Minibinder variants against a Bacillota DUF1878 domain-containing protein

Target sequence: MLINEEQNETINFHLQLLSRTIDMNRFPFTKLVIEKNITKSDYEKLFNMLNELERQYKKQKEEGFLDFSSLLVQFAGMLNERFEPTTLVYALKKEGYYPSLMSEFIKILES

Starting binder, 85 residues: MEDLRRLGRRVIRAVKEGKVRELRQLVVKMRDEAYRERQEAETEDELRKIMLISEMTNYVGKMRAEGDLDPDKGARKLRRILARV

This is the structural model for those sequences.
Amino acid sequence: MLINEEQNETINFHLQLLSRTIDMNRFPFTKLVIEKNITKSDYEKLFNMLNELERQYKKQKEEGFLDFSSLLVQFAGMLNERFEPTTLVYALKKEGYYPSLMSEFIKILES
Amino acid sequence: MEDLRRLGRRVIRAVKEGKVRELRQLVVKMRDEAYRERQEAETEDELRKIMLISEMTNYVGKMRAEGDLDPDKGARKLRRILARV
């Protein structure tokens, strides 16, 4: 079912009003999702990949791994083109997503 | 685009030599630079070349994820992609 143009314009106007009242700098990952026009499908694919990397990370950590280079190569290599890997890692960390894994990625990026 | 081709050649060498610690920096740099060039792309040809760069990084990521780490096979595949850039 198609939303008519008047309903779409009203929805967009209401979204603009909400964006003016929210300090999006406090939510840098959410800001990226909105600004890069990330679809729900692409959002879900991102979190599916992140969940898989988190599972590998926890297993590797329990096995005594200290070097997580392979996980960063997987993340950055297969990441959706609409995201810059470096910006995304810091944004995910700031909003508290996968904090230990993102800290490991940040250590590599800053090394 | 020349910076991306240069990074692509370095990635191929790192894959052939099995140097995952070098790959992490190179793949991140390639994606960061490809993102910047995508924002400035003016032609479909430029966009197509950037998509080929993304195909390269995706292949490298999948090699790690799937455990298919044959360096000579990986390097040959990546060279074929880069040749189209």

The site centred on the target helix carrying Ser69 to Met78, with nearby loops and the segment around Ile108. Binder helix 2 ran across it, with Arg21 and Arg24 at target Asp67, valines along the middle, Arg31 hydrogen-bonded to the target backbone, and Tyr35 against target Arg82 and Glu84. Binder helix 3 lay beside target Gln74, Gly77 and Met78.

All structures and binding effects were computed, not measured. Each variant was made from the reference, the best design so far, and every edited residue belonged to the binder.

1. Arg24→Asn and Asp32→Asn changed helix 2. Arg24 had formed a salt bridge with target Asp67, hydrogen-bonded to Ser69 and touched Ile108, while Asp32 had hydrogen-bonded to target Thr86 beside the like-charged Glu84. Set against the starting design, the variant's predicted binding was far inferior. It had no reliable bound position. Asparagine suits helices poorly, which may have contributed, but the edits could not be judged separately.

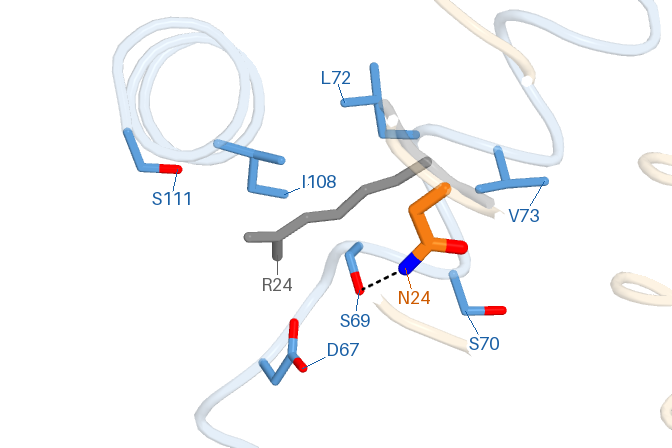
Arg24→Asn near target Asp67, Ser69 and Ile108, with the old side chain gray, the new one orange and target residues blue. Here and below, any dashes link polar atoms that lie close in one sampled model; the text counts only contacts that most of the models share.

2. Val20→Ala shortened a helix 2 side chain that had rested on target Ser69 and Ser70. The variant was predicted to be much the weaker binder. No dependable complex emerged, suggesting that the valine's two methyl groups helped seat this end of the helix.

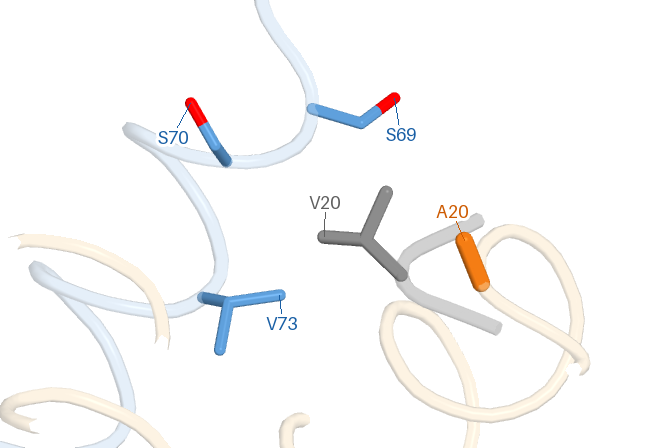
Val20→Ala beside target Ser69, Ser70 and Val73.

3. Leu23→Tyr and Tyr35→Gly were paired in helix 2. Leu23 had grazed target Val73, while Tyr35 had hydrogen-bonded to target Lys36 and lain against Arg82 and Glu84. Adding the pair was expected to make binding far weaker. The binder's placement became uncertain. Exchanging a well-engaged ring for flexible glycine was a plausible cause, although the larger residue at 23 could also have mattered.

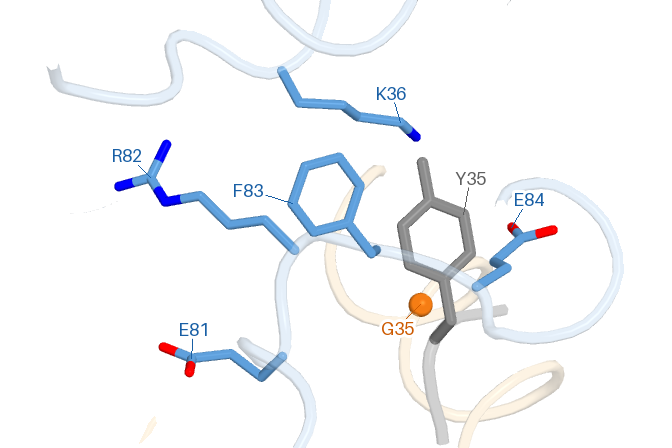
Tyr35→Gly beside target Lys36, Arg82 and Glu84.

4. Asp32→Tyr replaced the acid beside target Glu84 and Thr86, and Thr57→Ser trimmed a helix 3 residue hydrogen-bonded to the backbone of target Gly77. Against the reference, this was a far weaker binder in the prediction. Its contacts could not be assigned. Any relief of charge repulsion may have been outweighed by the ring's bulk or the loss of threonine's methyl group.

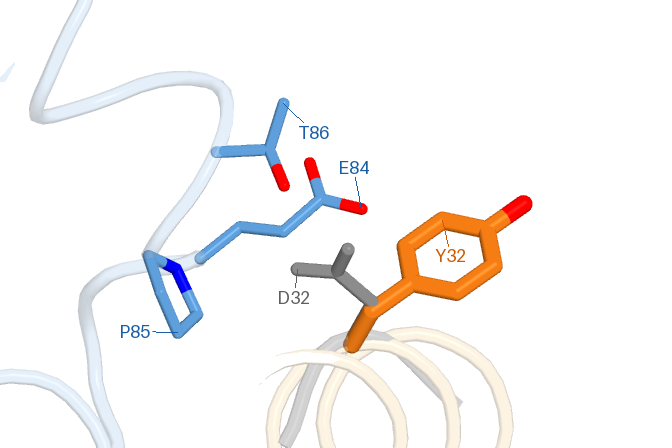
Asp32→Tyr, laid onto the reference pose, near target Glu84, Pro85 and Thr86.

5. Val20→Ala, at target Ser69 and Ser70, was combined with Gln25→Leu, where helix 2 had lightly brushed target Ile108 and Ser111. Predicted affinity was greatly diminished. No convincing arrangement was found. The alanine had done as much alone, so leucine evidently offered no rescue, though its own effect remained unknown.

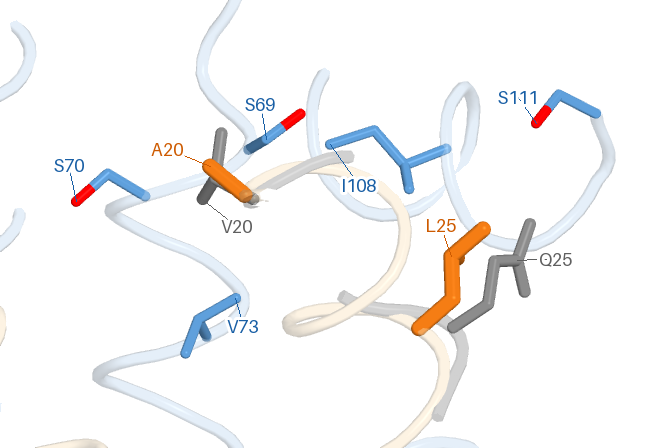
Val20→Ala and Gln25→Leu, laid onto the reference pose, near target Ser69, Ser70, Ile108 and Ser111.

6. Ala65→Arg lengthened a helix 3 residue that had sat against target Gln74. Compared with the reference, computed binding was far inferior. The binder could not be placed with confidence, perhaps because a long, charged chain did not fit where a methyl group had.

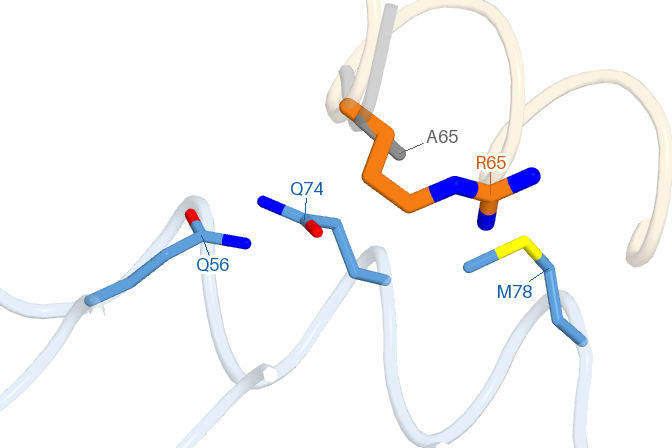
Ala65→Arg, laid onto the reference pose, near target Gln56, Gln74 and Met78.

7. Arg24→Thr replaced the partner of target Asp67, and Gly61→Phe added a ring where helix 3 had skimmed target Val73, Gln74, Gly77 and Met78. The variant was modelled as much the weaker binder, leaving the starting design as the reference. There was no trustworthy interface to inspect. Glycine probably allowed a close approach that the ring blocked, though a β-branched threonine in helix 2 may have shared the blame.

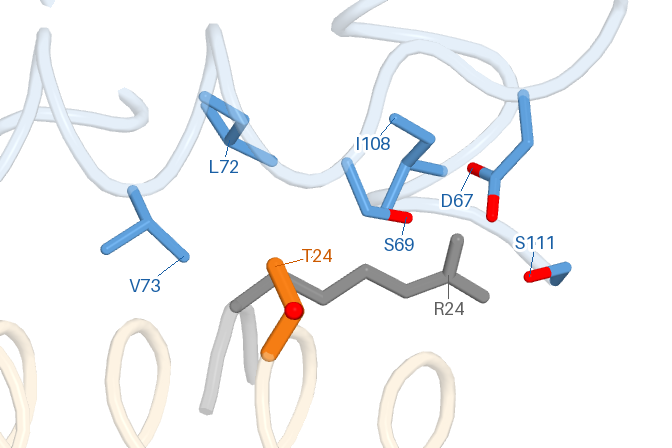
Arg24→Thr near target Asp67, Ser69 and Ile108.

8. Arg64→Tyr changed a helix 3 residue that had hydrogen-bonded to target Ser70 and lain across Val73 and Gln74. The edit was predicted to tighten binding, and the variant became the reference. Tyr64 packed against the same residues without the hydrogen bond, and binder Ala65 gained contact with target Met78. A flat, rigid ring may have covered this helix surface with less loss of freedom than arginine.

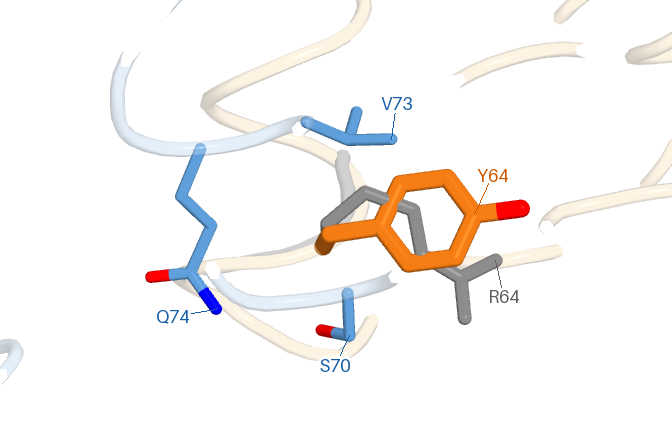
Arg64→Tyr against target Ser70, Val73 and Gln74.

9. Arg21→Lys altered a salt bridge partner of target Asp67, and Gly61→Leu enlarged the position facing the central target helix. Against the Tyr64 reference, this was computed to be a far weaker binder. Its bound position was unresolved. Since lysine preserved the charge, crowding by leucine seemed the likelier cause.

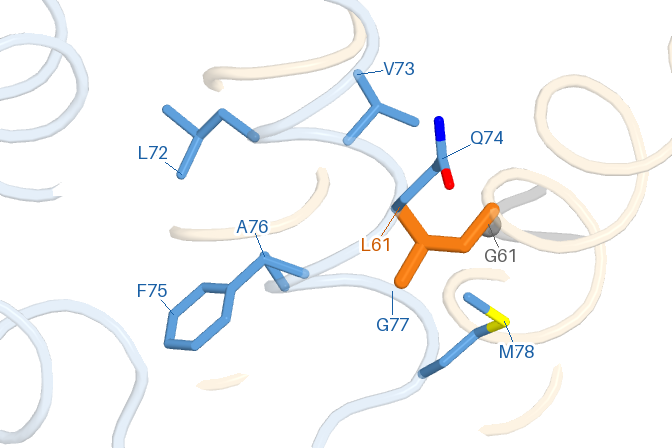
Gly61→Leu, laid onto the reference pose, near target Val73, Gln74, Gly77 and Met78.

10. Val28→Ile extended a helix 2 residue nestled against target Leu72 and Leu109, while Gly61→Arg replaced the glycine near target Gly77. Modelled affinity fell sharply, and no reliable complex remained. Every larger residue at 61 had now accompanied a large loss, consistent with a lack of room, although each had come with another edit.

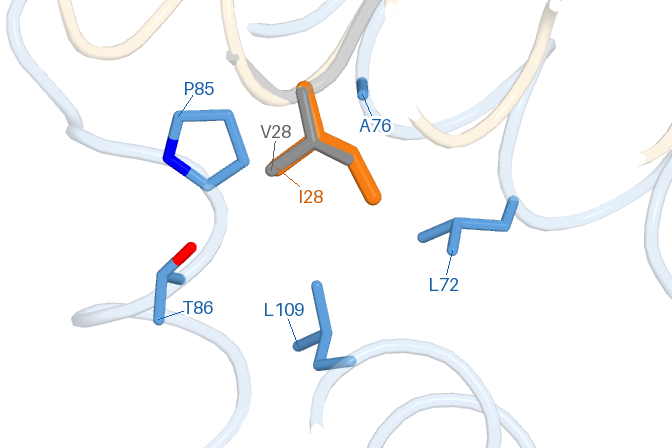
Val28→Ile, laid onto the reference pose, near target Leu72, Ala76, Pro85 and Leu109.

11. Val20→Ala shortened the residue on target Ser69, and Ala65→Asp put an acid where alanine had met target Gln74 and Met78. Set against the reference, predicted binding was far inferior. No contacts could be trusted. Burying a carboxylate could have been costly, but the edit at 20 might have accounted for the loss by itself.

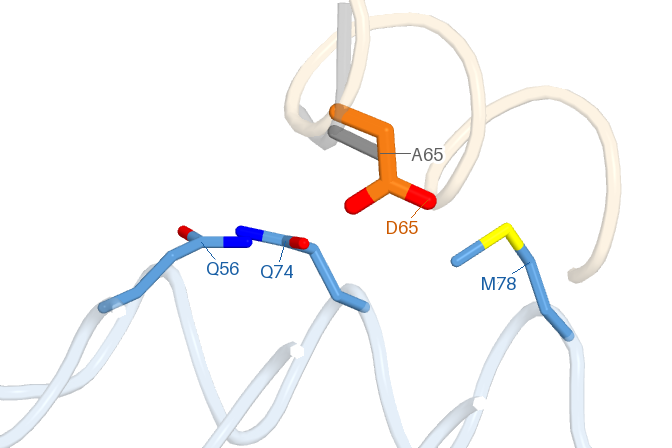
Ala65→Asp, laid onto the reference pose, near target Gln56, Gln74 and Met78.

12. Val20→Tyr put an aromatic ring in place of the valine touching target Ser69. The variant was predicted to be much the weaker binder. It found no well-defined seat on the target, suggesting that position 20 was sensitive to added bulk as well as to trimming.

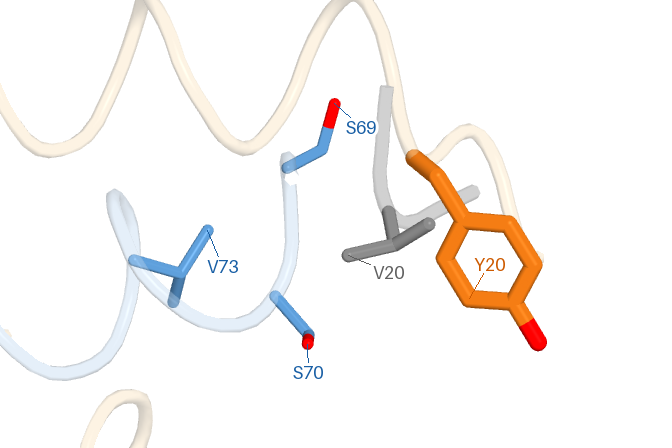
Val20→Tyr beside target Ser69, Ser70 and Val73.

13. Val27→Phe enlarged the helix 2 contact with target Ala76, and Tyr64→Leu removed the ring covering target Ser70, Val73 and Gln74. Together they were expected to weaken binding greatly. The complex was too uncertain to interpret. Phenylalanine may have propped the helices apart, or leucine may have fitted its partly polar patch poorly.

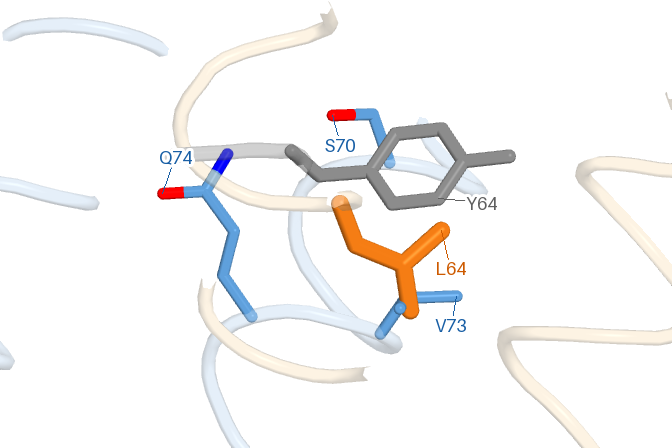
Tyr64→Leu, laid onto the reference pose, near target Ser70, Val73 and Gln74.

14. Val20→Phe replaced the valine on target Ser69 with a ring lacking tyrosine's hydroxyl. Against the reference, this was a far weaker binder by prediction. Phe20 held no consistent target contact, binder Arg24 lost its packing against target Leu72, and binder Ala65 lost target Met78. With alanine and both aromatics disfavored, valine's compact shape appeared to matter more than hydrophobicity alone.

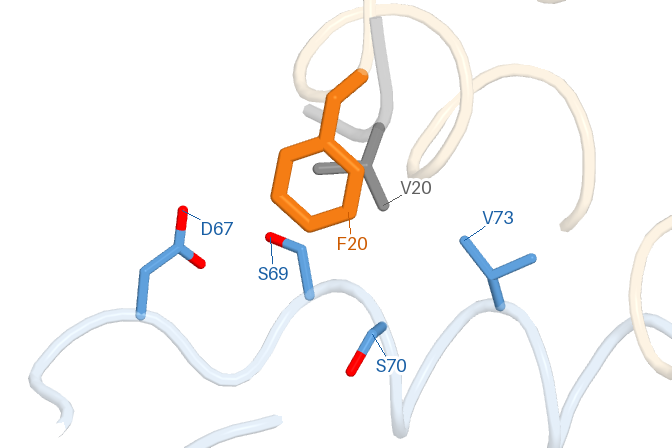
Val20→Phe near target Asp67, Ser69, Ser70 and Val73.

15. Gln25→Lys was paired with Thr57→Ala. In the reference, Gln25 had hydrogen-bonded to target Ser111 and the Ile108 backbone, and Thr57 to the backbone of target Gly77. Predicted affinity improved, and both edits were carried forward. Lys25 lay against target Ile108 and hydrogen-bonded to the side chain and backbone of Ser111, while Ala57 only brushed target Gly77. Binder Leu23 gained packing against target Val73, and binder Asp32 reached target Pro85 and the Thr86 backbone. Lysine's reach or alanine's small size and helix preference could have improved the fit, but neither was tested alone.

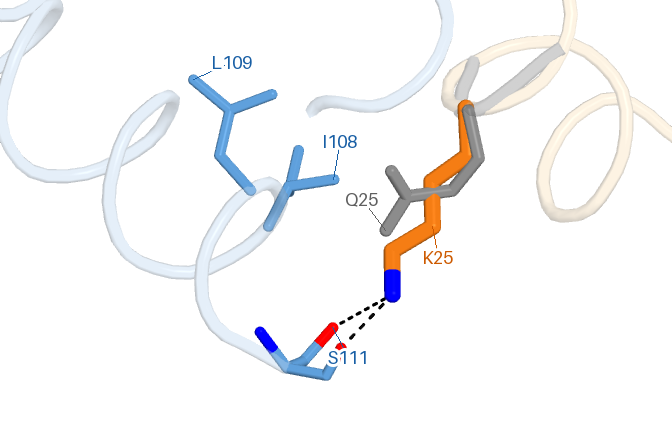
Gln25→Lys beside target Ile108, Leu109 and Ser111.

16. Arg24→Ala removed a side chain that had bridged to target Asp67, hydrogen-bonded to Ser69 and touched Leu72 and Ile108. Alongside it, Ser54→Glu changed a helix 3 residue with no lasting target contact. Computed binding was superior, and the variant became the reference. Ala24 still met target Ser69 and Leu72, and Glu54 just reached target Glu81. Binder Arg21 kept its bridge to target Asp67 and gained Ile108 and Ser111, while binder Val20 regained target Ser70. Alanine may have supported the helix better than asparagine or threonine while making room for Arg21, though a contribution from Glu54 could not be excluded.

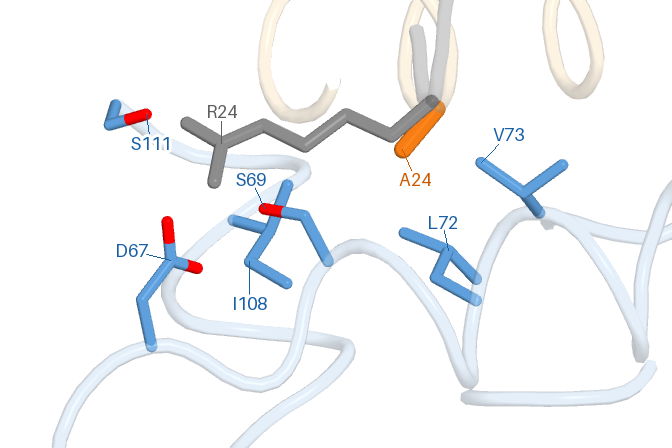
Arg24→Ala near target Asp67, Ser69, Leu72 and Ile108.

17. Arg21→Gln changed the residue spanning target Asp67, Ile108 and Ser111, and Tyr64→Lys replaced the ring on target Ser70, Val73 and Gln74. The variant was predicted to bind neither more nor less strongly, and the reference stood. Gln21 made only glancing contacts, Lys64 covered the same residues as tyrosine, and binder Arg31 gained packing against target Leu79. Lysine's methylene chain may have stood in for the ring. The salt bridge seemed dispensable here, unless the edits offset each other.

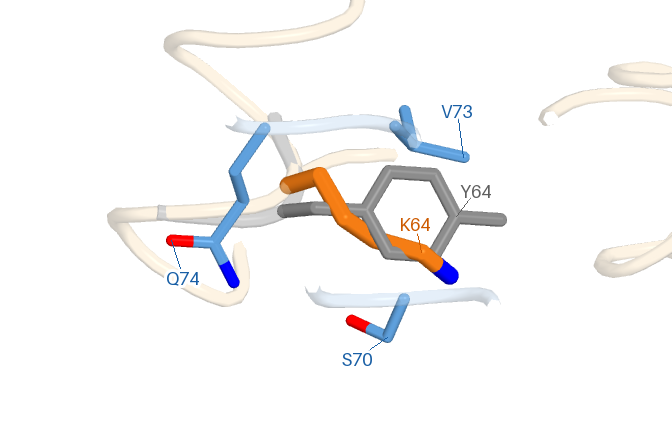
Tyr64→Lys against target Ser70, Val73 and Gln74.

18. Arg21→Lys, again at target Asp67, Ile108 and Ser111, came with Glu66→Asn, at a helix 3 position lacking regular target contact. Predicted affinity was about the same, and neither edit was kept. Lys21 retained only the hydrogen bond to target Ser111, and Asn66 stayed out of contact. This again suggested that the salt bridge was optional, and pointed to Gly61→Leu as the problem in variant 9.

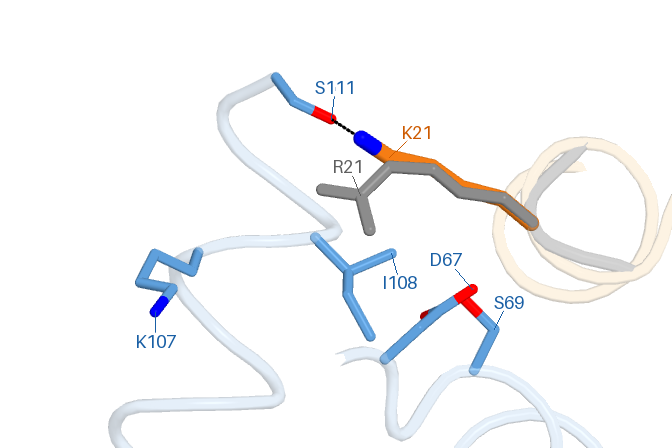
Arg21→Lys near target Asp67, Ile108 and Ser111.

Variant 16 ranked best overall and was predicted to bind far better than the start, with a confidently modelled interface. It carried Arg24→Ala, Gln25→Lys, Ser54→Glu, Thr57→Ala and Arg64→Tyr.

Final binder: MEDLRRLGRRVIRAVKEGKVRELAKLVVKMRDEAYRERQEAETEDELRKIMLIEEMANYVGKMYAEGDLDPDKGARKLRRILARV

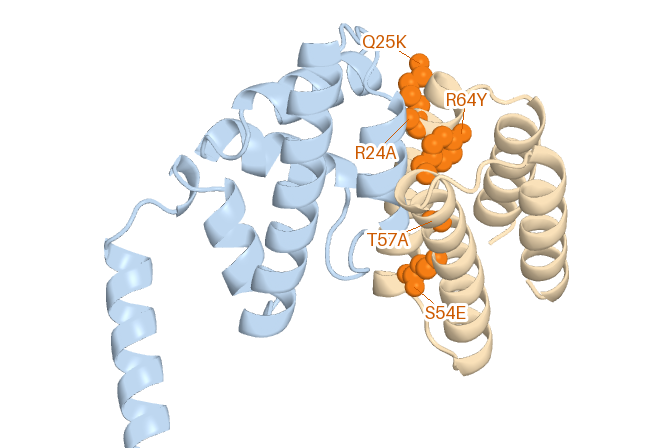
The final complex, with the target pale blue, the binder pale orange and side chains that differ from the start as orange spheres.

For this target, the predictions favored small binder residues fitted closely to the central target helix, flanked by longer ones. The clearest evidence supported valine at 20, against target Ser69 and Ser70, and tyrosine over arginine at 64, across target Ser70, Val73 and Gln74, where lysine was also tolerated in a pair. Gly61 and Ala65 appeared best left small. Paired edits supported alanine at 24 and 57 and a lysine at 25 reaching target Ile108 and Ser111, while position 21 accepted several long polar residues.

The favored design also kept Val27 and Val28 on the hydrophobic patch around target Leu72 and Ala76, Arg31 bonded to the target backbone, Asp32 at target Thr86, and Tyr35 on the target loop from Arg82 to Glu84, although none of these was edited alone. The predictions argued against shrinking position 20 or making it aromatic, adding bulk at 61, and placing charge at 65.